Q: What surface does this binder cover? The target is a MafI family immunity protein from Mycobacteriaceae, and the design is a 69-residue minibinder.

Target sequence: MSSSELSDVAWDLVEHCRAALSIPELNTAFVRLGVGDYSEAMVVALKSLTRSAGPPLTDQLLARLTSVEQTYHVEREFSELLAAAPRSG

Starting binder: SFREMLDALMEKLRKAETEEEARRLIEEFAEEARRELGTPDEVLESLKEALMEAAREFIEEMRRRAANN

Here is the predicted structure of the unmutated complex.
Amino acid sequence: MSSSELSDVAWDLVEHCRAALSIPELNTAFVRLGVGDYSEAMVVALKSLTRSAGPPLTDQLLARLTSVEQTYHVEREFSELLAAAPRSG
Amino acid sequence: SFREMLDALMEKLRKAETEEEARRLIEEFAEEARRELGTPDEVLESLKEALMEAAREFIEEMRRRAANN
């Protein structure tokens, strides 16, 4: 299965959460993205939204994350965090 | 873009045989990110440390595999 959709969504999610990520968290996310651990990078980003008052997920980003969850094998933690994540609408 | 630069760096780090080689690659990456993208120094210094940790793990993995041959 092509990972370009997964990688694109993971990068976009980390960028969405950038302001809510501490410098160590941001760097962890970047290293995970760089090594191809996209699910782990997305978990780091989603945790920041729940813990910090970060920007809520937009409808578009939520739809893309939901599509990734349904298309790829992602960790249970990712699914739990996605279900709990704040939404903008 | 930062993403493209990071992907290119990771390909090089997977092949680096020594910490000195990895450090050189990471420093070149950080200078390019500062120059081309304006990445803040505080982010870059912390990122270089995280990248060195990843590079050390790559080097240890390569040495472990070589020792098994």
């Amino acid at each position: 299965m092509s990972s370009s959709e997964l990688s694109d969504v993971a990068w976009d999610l980390v960028e969405h959460c950038r302001a809510a990520l501490s410098i160590p968290e941001l760097n962890t996310a970047f290293v995970r993205l760089g090594v191809g651990d996209y699910s782990e990078a997305m978990v780091v980003a989603l945790k920041s939204l729940t813990r910090s008052a970060g920007p809520p997920l937009t409808d578009q980003l939520l739809a893309r994350l939901t599509s990734v969850e349904q298309t790829y094998h992602v960790e249970r933690e990712f699914s739990e965090l996605l279900a709990a994540a704040p939404r903008s609408g | 873009s930062f993403r493209e630069m990071l992907d290119a760096l990771m390909e090089k780090l997977r092949k680096a045989e020594t910490e000195e080689e990895a450090r050189r690659l990471i420093e070149e990456f950080a200078e390019e990110a500062r120059r081309e993208l304006g990445t803040p120094d505080e982010v870059l210094e912390s990122l270089k440390e995280a990248l060195m940790e990843a590079a050390r793990e790559f080097i240890e993995e390569m040495r472990r595999r070589a020792a098994n041959n």

A: It covers a largely helical patch of the target, with aromatic W11 and F30, aliphatic I23, V31 and V35, tiny G34, and polar S7, D8 and N27. The binder meets it with its first and third helices. Every structure and binding effect here is computed, and none of these binders has been made or measured. Each candidate is compared with the template, meaning the best design so far.

Q: What happens with R3P and L47I in the binder?

A: Predicted affinity decreases sharply. In the template, R3 on helix 1 hydrogen-bonds to target S7, forms a salt bridge with D8 and lies against W11, while binder L47 on helix 3 touches target N27. The candidate cannot be placed reliably, so its contacts are unknown. Proline lacks arginine's charge and can disturb a helix, but the two changes cannot be judged separately.

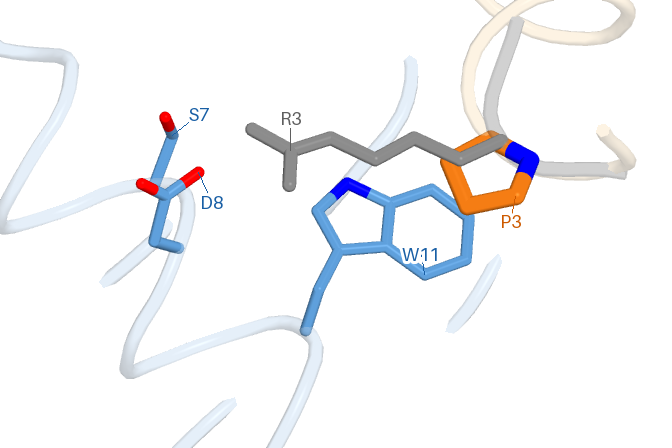
R3P, overlaid on the earlier pose near target S7, D8 and W11, with the old side chain gray, the new one orange and target residues blue. Each close-up shows one of several predicted models, with close polar atoms joined by dashes; some don't hold up in repeat predictions, and the text doesn't count them.

Q: What about R14Y, further along helix 1?

A: It is predicted to be damaging. R14 donates a hydrogen bond to the backbone of target V35, whereas tyrosine finds no lasting contact. The flexible arginine probably reaches a carbonyl that the rigid ring cannot.

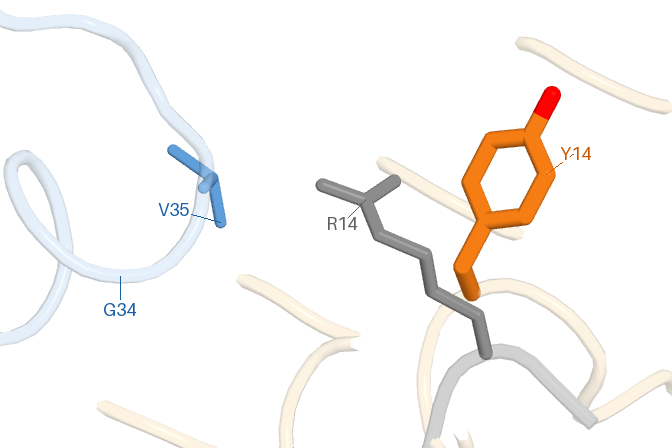
R14Y beside target G34 and V35.

Q: And M10A together with E42F?

A: The pair is predicted to be neutral, so the template stays. M10 on helix 1 covers target V31, G34 and V35, while alanine reaches only V35. On helix 3, E42 rests against target I23, which phenylalanine merely grazes. New contacts may compensate: binder A50 meets target V31, and binder E57 forms a salt bridge with target R32.

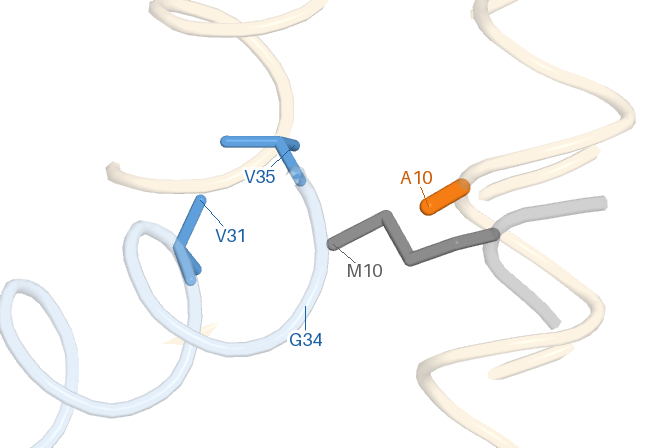
M10A with target V31, G34 and V35.

Q: How does R3Y fare?

A: It is predicted to be strongly deleterious. No dependable bound arrangement emerges to compare with arginine's hold on target S7, D8 and W11. Tyrosine cannot form the salt bridge, which is a plausible cause.

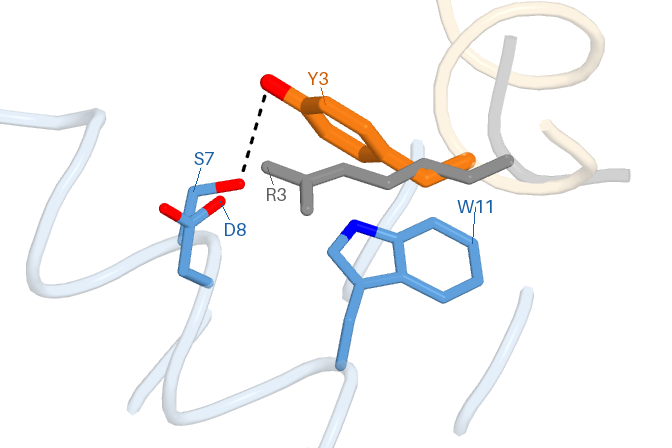
R3Y near target S7, D8 and W11.

Q: What does A54F do on helix 3?

A: Predicted affinity decreases. A54 only brushes target V31. The phenylalanine reaches target V35, but binder F58 loses its own contact with that valine, so the added ring seems to compete with an existing one.

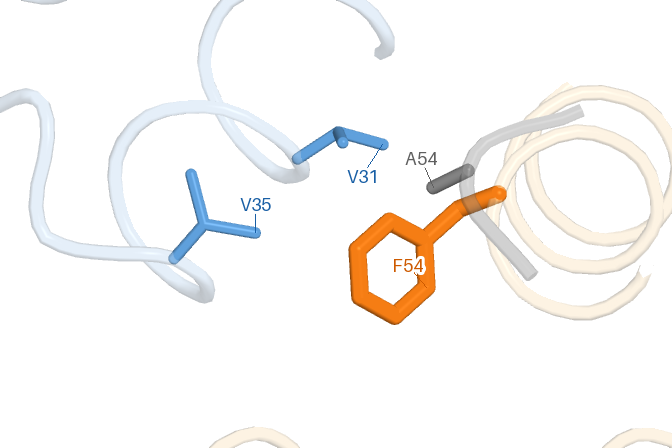
A54F alongside target V31 and V35.

Q: What about D7Y on helix 1?

A: Predicted affinity increases, and this candidate becomes the template. The aspartate has no stable partner. Tyrosine lies against target M1, W11 and G34 and hydrogen-bonds to W11 and Y38. It likely suits this spot because the ring covers nonpolar surface while the hydroxyl engages polar groups on the target's aromatics.

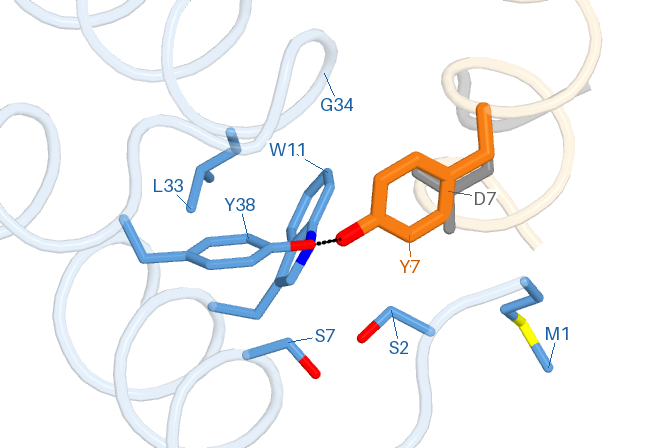
D7Y among target M1, W11, G34, Y38 and their neighbours.

Q: And if that position then takes Y7E?

A: The change is predicted to be deleterious, so Y7 stays. Glutamate only skims target W11, giving up the hydrogen bonds and the packing against M1 and G34. As with the original aspartate, an acidic side chain appears to offer this surface little.

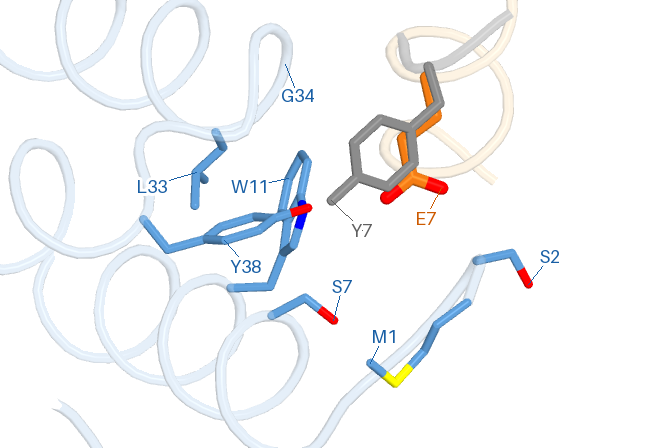
Y7E with nearby target residues including M1, W11, G34 and Y38.

Q: How do M10I and E60A do together?

A: They are predicted to be advantageous, and both enter the template. Isoleucine keeps methionine's contacts with target G34 and V35 but leaves V31, which binder L51 now touches. Position 60 on helix 3 has no persistent target contact either way. A compact, branched residue may let the helices settle better, though neither change can be credited alone.

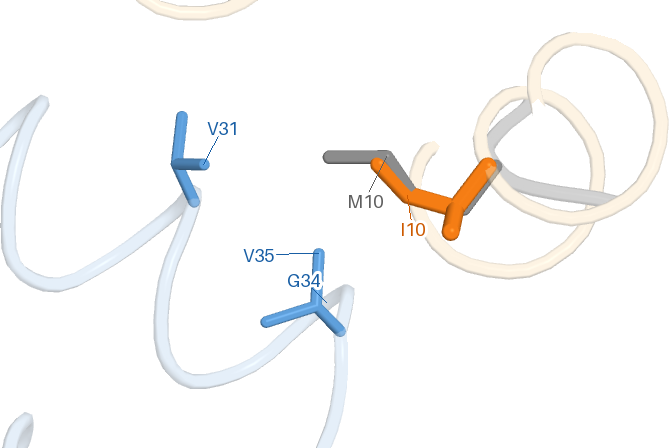
M10I next to target V31, G34 and V35.

Q: What follows from L6M with L51F?

A: A large decrease in predicted affinity. L6 on helix 1 fits against target W11, F30 and G34, and methionine keeps only the aromatics. F51 on helix 3 touches target V31 as the leucine does, with binder A50 joining in. These modest contact shifts do not explain so large a loss.

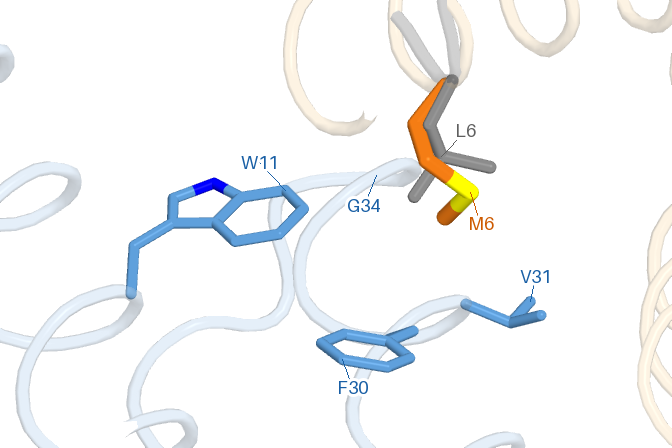
L6M facing target W11, F30, V31 and G34.

Q: And I10H with E42I?

A: This pair is predicted to be severely damaging. Histidine still sits against target G34 and V35, while I42 loses glutamate's contact with target I23. Burying a polar ring on a nonpolar patch may be costly, but the loss at position 42 could also contribute.

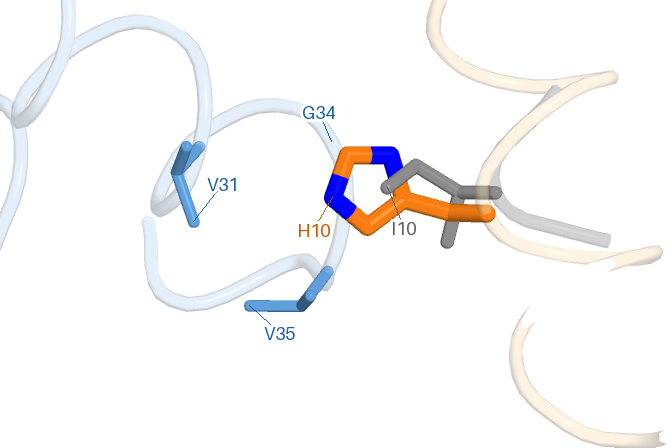
I10H beside target V31, G34 and V35.

Q: What does R3A do on its own?

A: Predicted affinity decreases steeply. Alanine still touches target W11, but arginine's hydrogen bond to S7 and salt bridge with D8 are gone. Since nothing else is changed, this suggests that those polar interactions supply much of R3's value.

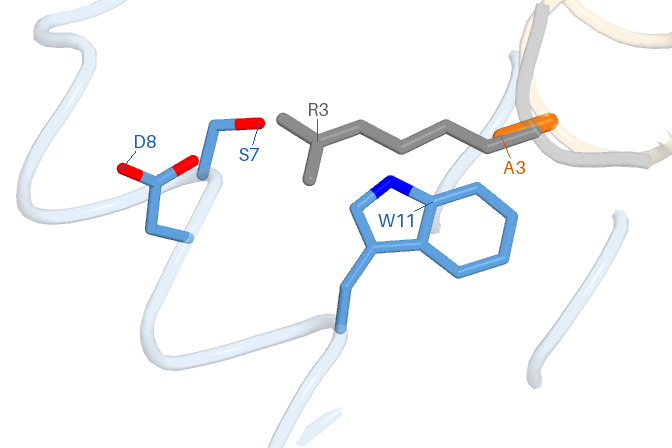
R3A with target S7, D8 and W11.

Q: What about combining R3L and Y7G?

A: The combination is predicted to be highly deleterious. Leucine retains contact with target W11 but not S7 or D8. Glycine loses tyrosine's hydrogen bonds to target W11 and Y38, along with its G34 contact. The effect spreads: binder F2 and L6 both leave W11, and L6 also leaves G34. Binder A50 and E57 pick up target V31 and R32 respectively, apparently too little to offset a loosened helix 1.

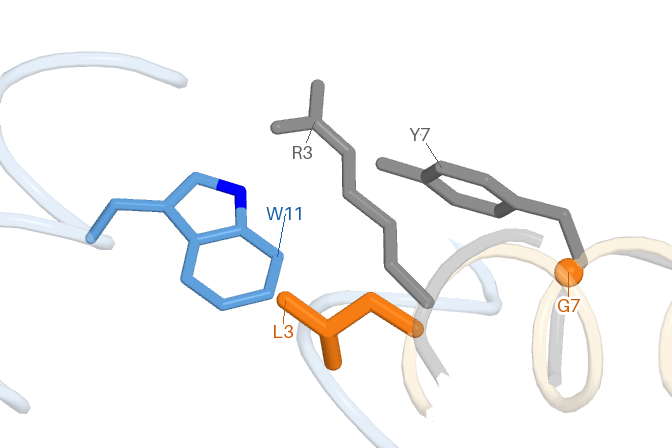
R3L and Y7G near target W11, with the old binder superimposed on the new pose.

Q: How does R3Y behave in the current template?

A: Again, predicted affinity decreases greatly. This time there is a pose to inspect, in which tyrosine abandons target S7, D8 and W11, hydrogen-bonds to R18 and leans on R18 and F30. Binder F2 loses target W11 and F30, and binder L6 loses W11. Meanwhile binder Y7 and R14 bond to the target backbone at F30 and G34 respectively, and binder S46 meets target P24. The binder seems to shift into a poorer fit despite these new contacts.

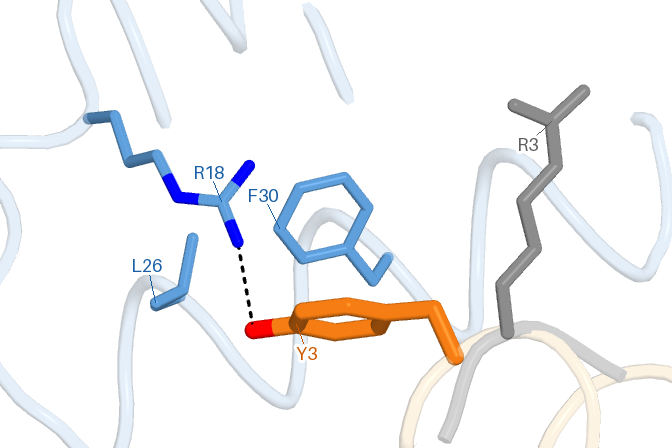
R3Y near target R18, L26 and F30, with the old binder aligned to the new pose.

Q: What happens with A33L on helix 2?

A: It is predicted to be beneficial and is carried into the template. Neither alanine nor leucine makes steady contact with the target, so the interface does not explain the gain. Leucine might support the binder's own fold, but that is conjecture.

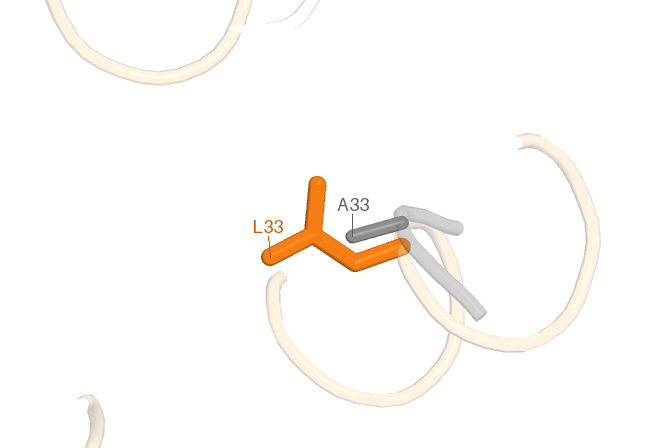
A33L, with no target residue close enough to be drawn.

Q: And F2I, at the start of helix 1?

A: Predicted affinity decreases substantially. F2 spans target W11 and F30, whereas isoleucine reaches only F30. Binder L47 gains a contact with F30 too, without rescuing the candidate. A broad ring is probably better shaped to bridge the two aromatics.

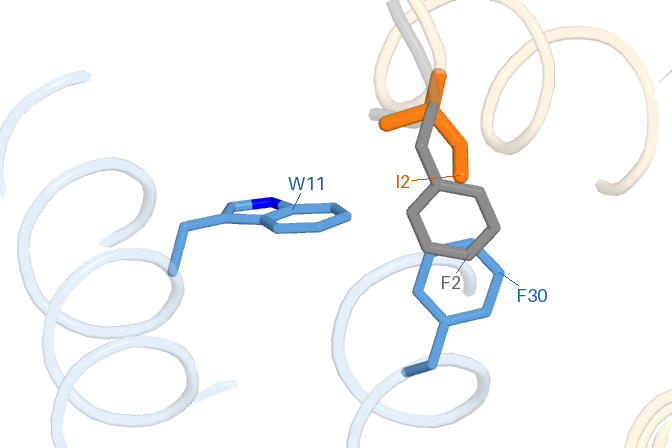
F2I against target W11 and F30.

Q: What does I10V do?

A: It is predicted to be tolerated, with little difference, and the template keeps I10. Both side chains contact target G34 and V35, so isoleucine's extra carbon seems to matter little.

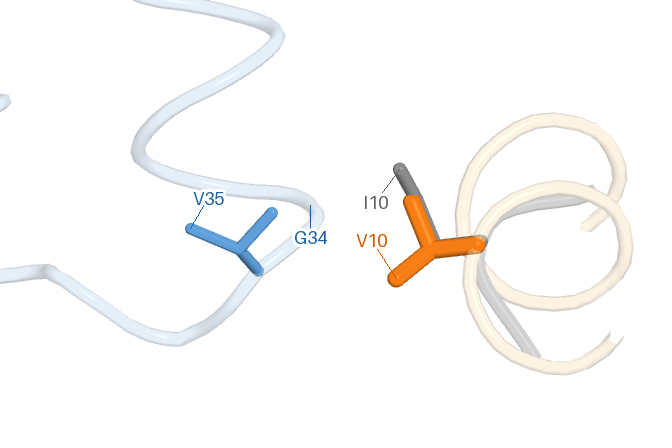
I10V beside target G34 and V35.

Q: How about S46Q on helix 3?

A: That change is predicted to be damaging. Serine hydrogen-bonds to target N27, while glutamine rests on I23 instead. The bond between the backbone of binder V43 and target N27 also disappears. A short side chain may be what lets this helix approach N27 closely.

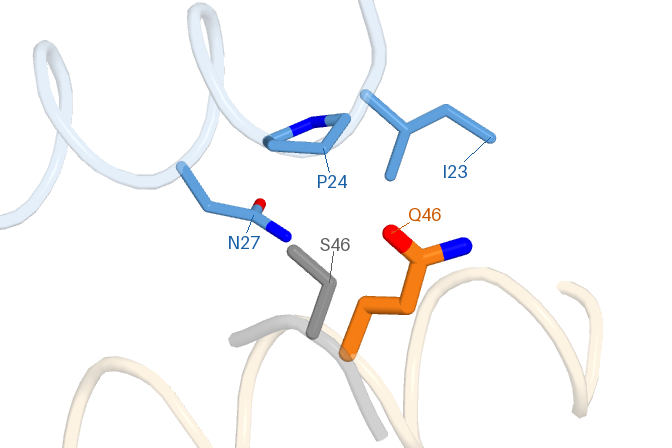
S46Q with target I23, P24 and N27.

Q: And L6V paired with F58E?

A: Predicted affinity decreases by a wide margin. Valine keeps target W11 but loses leucine's contacts with F30 and G34. F58 on helix 3 has only a glancing contact with target V35 in this template, and glutamate has no steady one. Valine's shorter reach is a plausible cause, though a new charge at position 58 could also unsettle the binder.

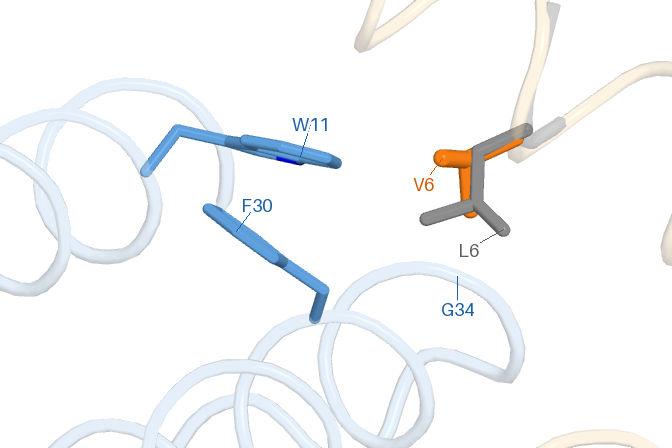
L6V near target W11, F30 and G34.

Q: Which design comes out best overall?

A: The template carrying D7Y, M10I, A33L and E60A. It is predicted to bind far better than the starting design, and its interface is modelled with confidence.

Final binder: SFREMLYALIEKLRKAETEEEARRLIEEFAEELRRELGTPDEVLESLKEALMEAAREFIAEMRRRAANN

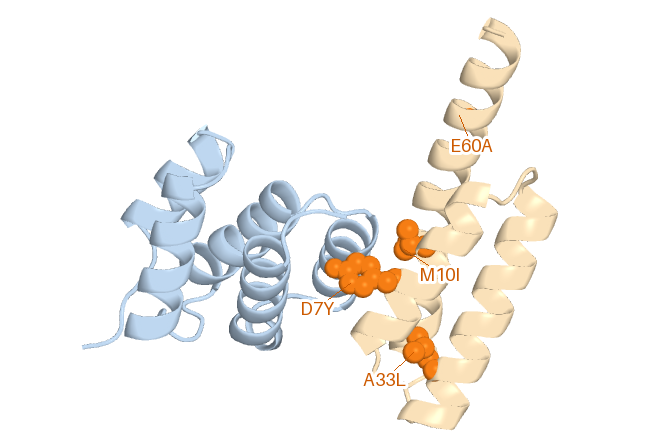
The final complex, with the target pale blue, the binder pale orange and side chains that differ from the start as orange spheres.

Q: So what does this target want from a binder?

A: The predictions favor a first helix fitted closely around target W11, F30 and G34. On the binder, that means an aromatic F2 bridging the two rings, R3 reaching target S7 and D8, and Y7 combining packing with hydrogen bonds to target W11 and Y38. Leucine looks preferable at binder position 6, although its replacements appear only alongside other changes. Position 10 suits a compact nonpolar residue, isoleucine or valine, and R14 supplies a hydrogen bond to the target backbone at V35.

On helix 3, they favor a small, polar S46 at target N27, with binder V43 and L47 also meeting that asparagine. Binder E42 and V43 cover target I23, and binder L51 covers target V31. Away from the interface, leucine is favored at binder position 33 for reasons the contacts do not reveal.

The predictions argue against replacing R3, trading F2 for isoleucine or putting an acid at position 7. They also disfavor tyrosine at 14, glutamine at 46 and phenylalanine at 54, each of which costs an existing contact.